The target is bifunctional 4-hydroxy-2-oxoglutarate aldolase/2-dehydro-3-deoxy-phosphogluconate aldolase from Bacteroidota.

Target sequence: MIDQSVTIQTLLNQQKILPLFYHSNPITSVLITQALYDGGIRMVEFTNRGSSAKECFQALVEARKISMPELILAVGTIATADDAKDFITAGADVLISPFFDKEVARVAKEKSVLWIPGCMTPTEIHHAVDAGCSIVKLFPGNVLKPDFVVAVKPLFSKTQFIITGGVEPDANNIKTWLEAGALATGLGSKLITKQILEKGLYEELQLQTTKLLESLQ

Starting minibinder sequence: LADFVSRLSPEDRKRYIDHLKKYYRKKKAKGKGRSAQAKLLYELLKALREAGFVSDEEFDDLFGDEDFDD

Here is the predicted structure of the unmutated complex.
């Protein structure tokens, strides 16, 4: 876990954003992920938000071998031990949950897979730290605000934070979170928009991703 | 890998094969036409041609001036 956690922290510190999405079609999911990868992304979160999630994630794992060899694949919205087991078996490098769950924690530890639980309060962050989590998701960001990160970071100085929920794909906004003490921000539907998903705007997504990454340098 | 592509719906399989062709052309344009990834892609598309999902013409258009037959 320590080597895996250090590798992921280093990658996210360089990347500064964690793109996340769900799509029900396996090849659309591959093409979106390829656009992000070609734009410079090396870690993506695919969310378990539909009955096709496992099929689509399996397609991402297969396509990675061909055209995205450096990609780290996280699976998000892992709420149960059974889902954790299923996606670990499918090839997930990282599990991400919207909350702390002790059975997900147990499965992730047994399988030696990095787990990032969602937290909203100091008590929840403390539980995650006690369970051995070095990275947590602070969710939802649009409710918590950067001041929350400023307040909790001194209490959890060795813990890294990914801020997710309502974060704009704007360099100034993202930098505000980073200056508050966050490791990275999760960018969902405000980066990977419904229009991009529905109309297959992969070149637009690639260009927007590169532009954003360059602006964060 | 060929099994993954073969099991896709016909529409998705066509979309993905078209993507793989574009991916190879980009690597070749960058001077990486003989990389480990390019060889992997050659073997995959060769297997897909044998399965009837890639025409001889498409294959020759993509790889006709390369020699991967090691």
């Amino acid at each position: 876990m320590i080597d895996q956690s250090v590798t992921i922290q280093t990658l996210l510190n360089q990347q500064k954003i964690l793109p996340l999405f769900y799509h029900s079609n396996p090849i659309t999911s591959v093409l979106i992920t390829q656009a992000l990868y070609d734009g410079g992304i090396r870690m993506v979160e695919f969310t378990n938000r539909g009955s096709s999630a496992k099929e689509c994630f399996q397609a991402l794992v297969e396509a990675r071998k061909i055209s995205m060899p450096e990609l780290i694949l996280a699976v998000g919205t892992i709420a149960t031990a059974d889902d954790a087991k299923d996606f670990i078996t499918a090839g997930a490098d990282v599990l991400i949950s919207p909350f702390f769950d002790k059975e997900v924690a147990r499965v992730a530890k047994e399988k030696s897979v990095l787990w990032i639980p969602g937290c909203m309060t100091p008590t929840e962050i403390h539980h995650a730290v006690d369970a051995g989590c070095s990275i947590v998701k602070l969710f939802p960001g649009n409710v918590l605000k950067p001041d929350f990160v400023v307040a909790v970071k001194p209490l959890f100085s060795k813990t890294q934070f990914i801020i997710t929920g309502g974060v704009e794909p704007d360099a100034n906004n993202i930098k505000t979170w980073l200056e508050a003490g966050a490791l990275a921000t999760g960018l969902g539907s405000k980066l990977i928009t419904k229009q991009i998903l529905e109309k297959g705007l992969y070149e637009e997504l690639q260009l927007q991703t590169t532009k954003l990454l360059e602006s964060l340098q | 890998l060929a099994d993954f592509v073969s099991r896709l719906s016909p529409e998705d399989r066509k979309r993905y094969i078209d993507h793989l062709k574009k991916y190879y052309r980009k690597k070749k344009a960058k001077g990486k036409g003989r990389s480990a990834q390019a060889k992997l892609l050659y073997e995959l598309l060769k297997a897909l041609r044998e399965a009837g999902f890639v025409s001889d013409e498409e294959f020759d258009d993509l790889f006709g001036d390369e020699d991967f037959d090691d």

All structures and effects on binding described here are computed predictions, not laboratory measurements.

Trial 1 makes Y16F/Y23L in the binder's second helix, where Tyr16 lies against target Ile27, Val30, Ala63 and Ile66, and Tyr23 against target Ser67. The pair is predicted to diminish binding greatly, and no reliable binding mode emerges. Both mutations remove a hydroxyl, but neither tyrosine shows a hydrogen bond to the target that would explain the loss.

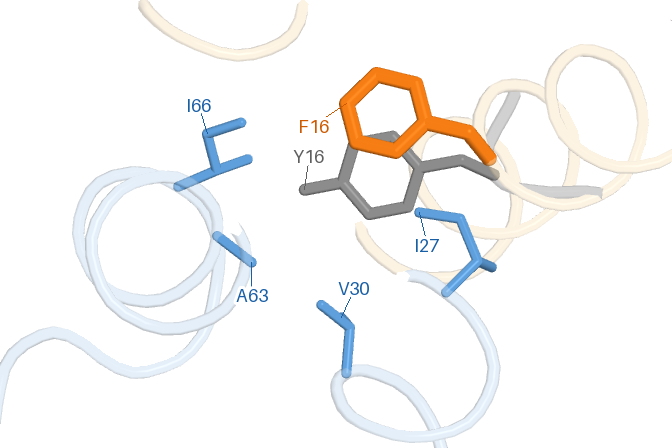
Y16F overlaid on the earlier pose, with the old side chain gray, the new one orange, and target Ile27, Val30, Ala63 and Ile66 blue. In every panel, a dashed line is a polar contact in that particular model; a bond that most other predictions lack is treated as absent in the text.

Trial 2, F4I/Y16H, changes Tyr16 together with binder Phe4, which rests on target Ala59 and Glu62 from the first helix. The variant ranks far lower and cannot be placed with confidence. Two smaller side chains may cover this largely nonpolar surface poorly.

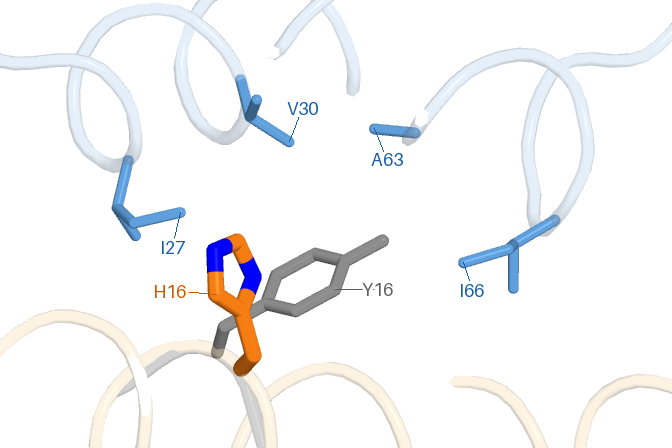
Y16H overlaid on the earlier pose, among target Ile27, Val30, Ala63 and Ile66.

In trial 3, R15Q/Q37F replaces binder Arg15, which hydrogen-bonds to target Asn25 and Thr28, and third-helix Gln37, which bonds to the backbone of target Lys65 and Ile66. This is expected to reduce affinity sharply. The docking becomes uncertain, perhaps because glutamine lacks arginine's reach and a phenyl ring cannot supply the bonds to the backbone.

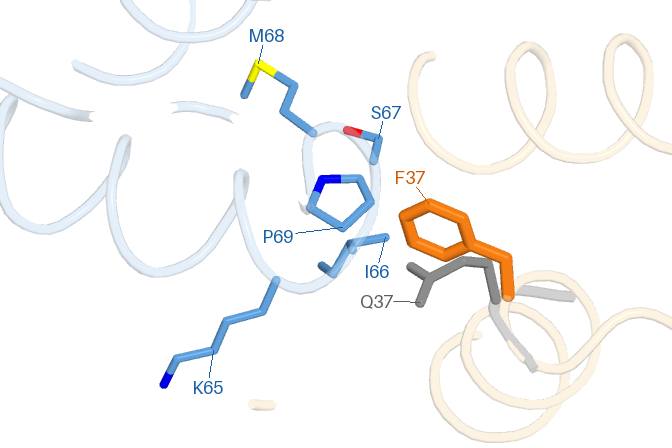
Q37F overlaid on the earlier pose, beside target Lys65 through Pro69.

Trial 4 introduces K21Q/Y23W. Binder Lys21 has no lasting contact with the target, while Tyr23 meets target Ser67. The combination is predicted to be severely damaging. With no dependable complex to inspect, the lost charge and the larger ring are both possible causes.

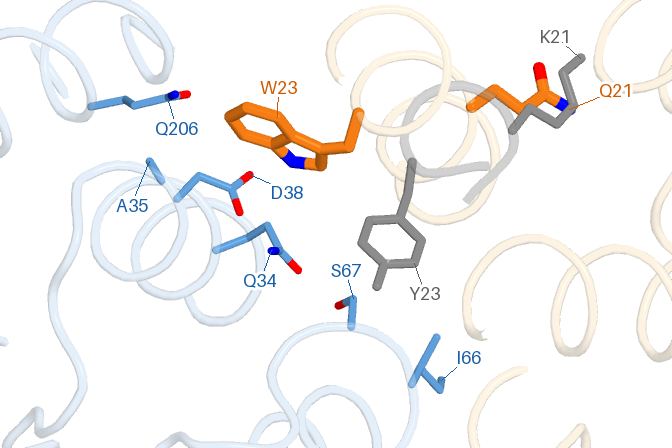
K21Q/Y23W, with nearby target residues including Gln34, Ile66 and Ser67.

Trial 5, L1K/Q37I, alters binder Leu1 and Gln37, both of which engage target Lys65 and Ile66. It ranks far below the starting design, with no convincing placement. Adding charge near a hydrophobic contact and removing a hydrogen-bonding amide could each contribute.

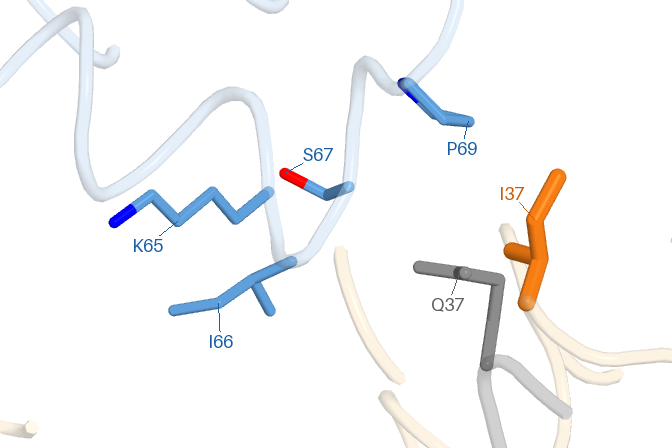
Q37I beside target Lys65, Ile66, Ser67 and Pro69.

Trial 6 makes L8S/Q37L, changing Gln37 along with binder Leu8, a loop residue on target Ile27. Binding is predicted to diminish greatly. The binder shifts: Ser8 still touches target Ile27 and Leu37 meets target Ile66, but the hydrogen bonds from binder positions 37 and 12 disappear. New contacts from binder Leu1 and Phe4 apparently fail to compensate.

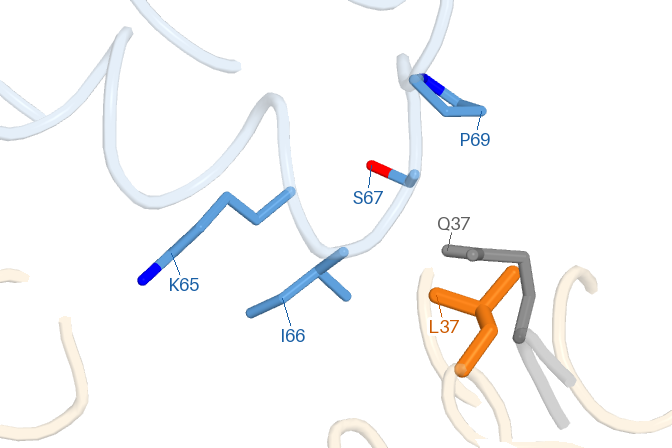
Q37L beside target Lys65, Ile66, Ser67 and Pro69.

Trial 7 is L1M/L40K. Binder Leu1 sits against target Lys65 and Ile66, which Leu40 only grazes from the third helix. The pair is predicted to boost binding, and this variant becomes the current lead. Met1 now contacts target Glu62 and Ile66, Lys40 stays peripheral, and binder Tyr16 loses touch with Ile66. Flexible methionine may fit this edge better, or lysine may suit the interface rim; the two effects are not separated.

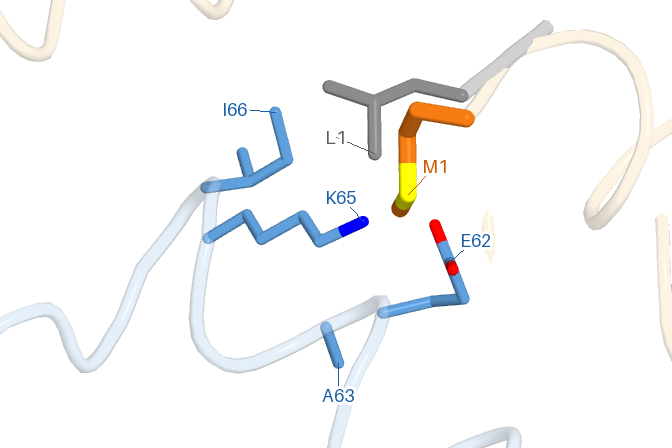
L1M with target Glu62, Ala63, Lys65 and Ile66.

Trial 8 adds D12F/Y23T to the current lead. Binder Asp12 hydrogen-bonds to target Asn25 and touches Ile27, while Tyr23, farther along the same helix, meets target Ser67. The result ranks far lower and has no well-defined pose. Losing a polar bond and an aromatic contact may loosen the helix at two points.

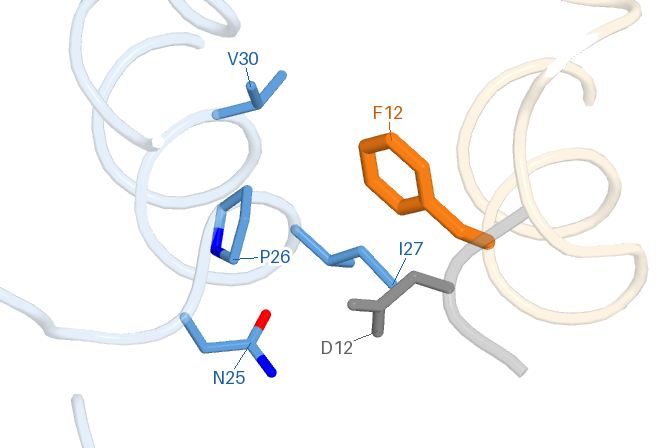
D12F with target Asn25, Pro26, Ile27 and Val30.

In trial 9, H19L/K40Y replaces binder His19, which leans on target Leu31 and Gln34, and the peripheral Lys40. A large reduction in affinity is expected, and the arrangement is unresolved. Leucine may be a poor partner for polar Gln34, or tyrosine may crowd the rim.

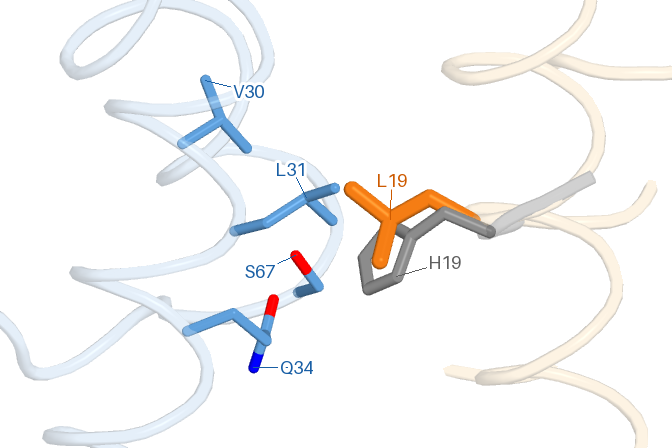
H19L overlaid on the earlier pose, near target Val30, Leu31, Gln34 and Ser67.

Trial 10, L20A/Y23R, changes binder Leu20, which brushes target Ile66, and Tyr23, next to target Ser67. It is predicted to be highly damaging. Arg23 turns to target Gln34 and forms a salt bridge with Asp38, while binder Met1, Asp12 and Tyr16 lose interactions with target Glu62, Asn25 and Ile27, respectively. The new charge pair seems insufficient to offset these scattered losses.

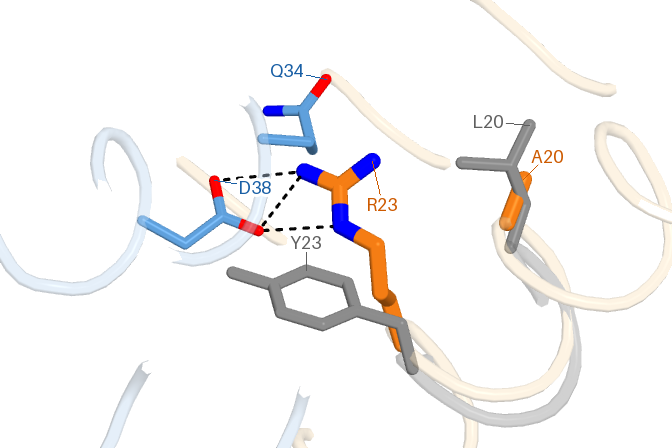
L20A/Y23R near target Gln34 and Asp38, with the old binder overlaid on the new pose.

Trial 11 makes D12E/L41N, at the binder's partner for target Asn25 and at a third-helix leucine that skims target Ile66. The variant ranks far below the current lead, without a trustworthy pose. The longer acid may misplace its hydrogen bond, and asparagine may weaken the third helix.

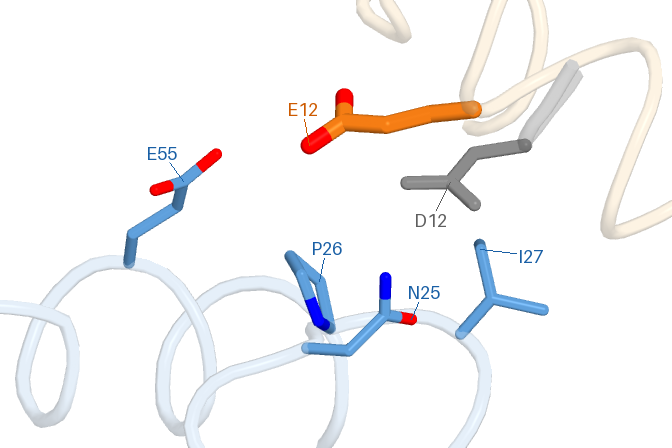
D12E with target Asn25, Pro26, Ile27 and Glu55.

Trial 12, F4E/Y16R, exchanges the binder rings that together cover target Ile27, Val30, Ala59, Glu62 and Ala63. The mutations are expected to reduce affinity steeply, and no credible complex results. Burying charges here is probably costly, and binder Glu4 may also repel target Glu62.

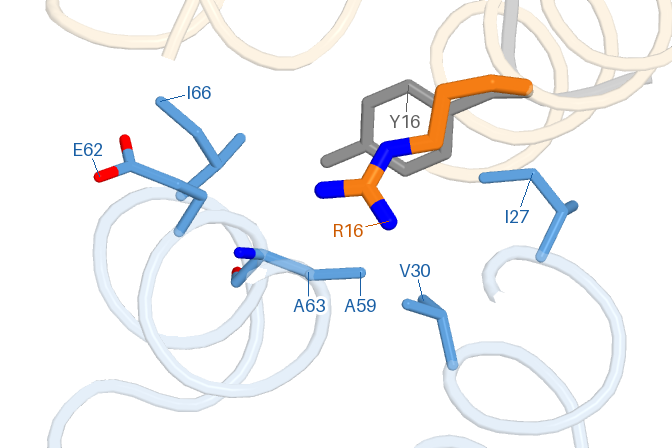
Y16R overlaid on the earlier pose, among target Ile27, Val30, Ala59, Glu62, Ala63 and Ile66.

Trial 13 applies Y23W/Y24F to adjacent binder tyrosines, the first touching target Ser67 and the second lacking a consistent target partner. The pair is predicted to be tolerated, ranking about level, so the current lead stays. Trp23 reaches both Ile66 and Ser67 of the target, but binder Leu44 loses Ile66, which may cancel any gain.

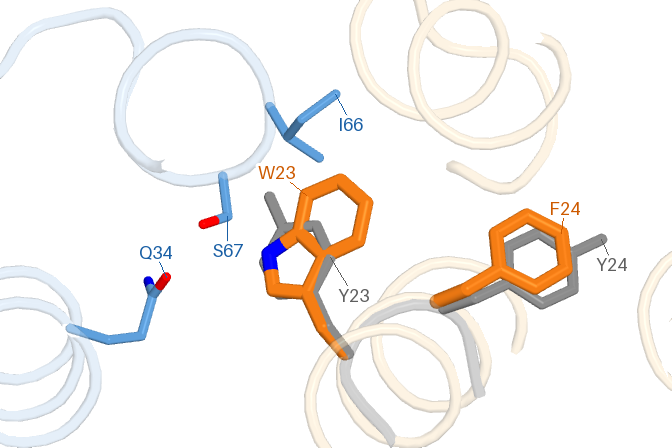
Y23W/Y24F with target Gln34, Ile66 and Ser67.

In trial 14, Y23L/L41P revisits the binder's contact with target Ser67 and its glancing one with Ile66. This variant ranks lower. Leu23 moves to target Gln34, and binder Lys40 and Pro41 settle against target Ile66. However, binder Met1 and Gln37 part from target Glu62 and Pro69, and binder Lys22 loses a salt bridge to target Glu203. Proline may distort the third helix.

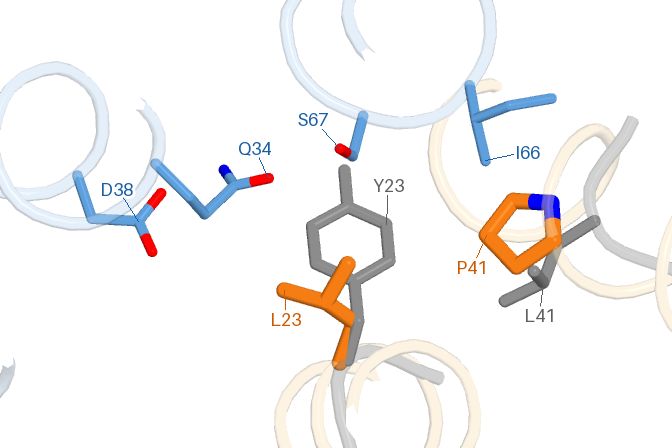
Y23L/L41P with target Gln34, Asp38, Ile66 and Ser67.

Trial 15, D12N/Y23W, changes binder Asp12, bonded to target Asn25, and Tyr23, resting on target Ser67. It is expected to enhance affinity, and both mutations are kept. Asn12 preserves the hydrogen bond and the contact with target Ile27, while Trp23 spans target Ile66 and Ser67. Since Y23W brings no gain in its other pairings, the neutral amide may matter, though neither mutation is tested alone.

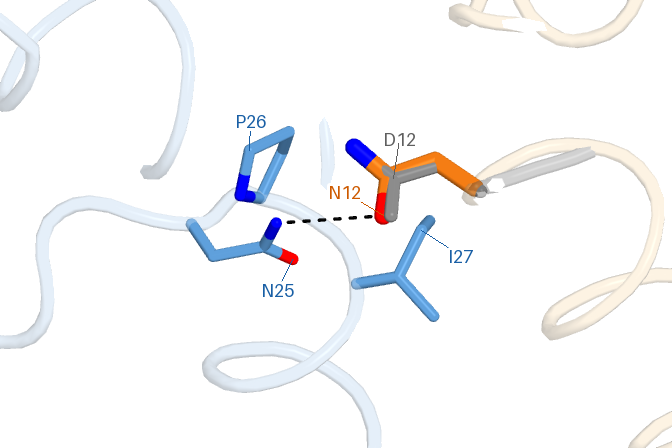
D12N with target Asn25, Pro26 and Ile27.

The best design overall carries L1M/D12N/Y23W/L40K and ranks far higher than the start, with a confidently predicted interface.

Final sequence: MADFVSRLSPENRKRYIDHLKKWYRKKKAKGKGRSAQAKKLYELLKALREAGFVSDEEFDDLFGDEDFDD

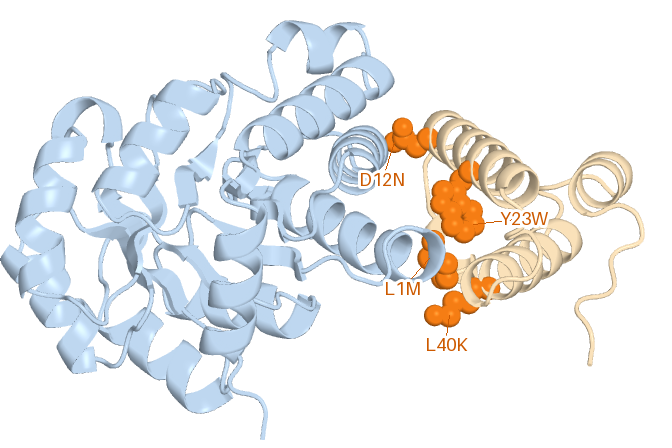
The final complex, with the target pale blue, the binder pale orange and the side chains changed by L1M/D12N/Y23W/L40K as orange spheres.

The predictions favor a binder that covers the nonpolar surface around target Ile27 and Ile66 and supplies polar partners at its margins. On the binder, aromatic Phe4, Tyr16 and Trp23 provide that cover with hydrophobic Met1, Leu8 and Leu44. A short amide at position 12 and arginine at 15 hydrogen-bond to target Asn25, the arginine also reaching Thr28. Binder His19 meets target Leu31 and Gln34, binder Gln37 ends up against target Ile66 and Pro69, and lysine is accommodated at peripheral position 40.

Because all mutations come in pairs, the warnings are tentative. The predictions disfavor smaller or charged residues at binder positions 4 and 16, larger ones at 12, nonaromatic ones at 23, hydrophobic replacements for Gln37, and poor helix formers at 41.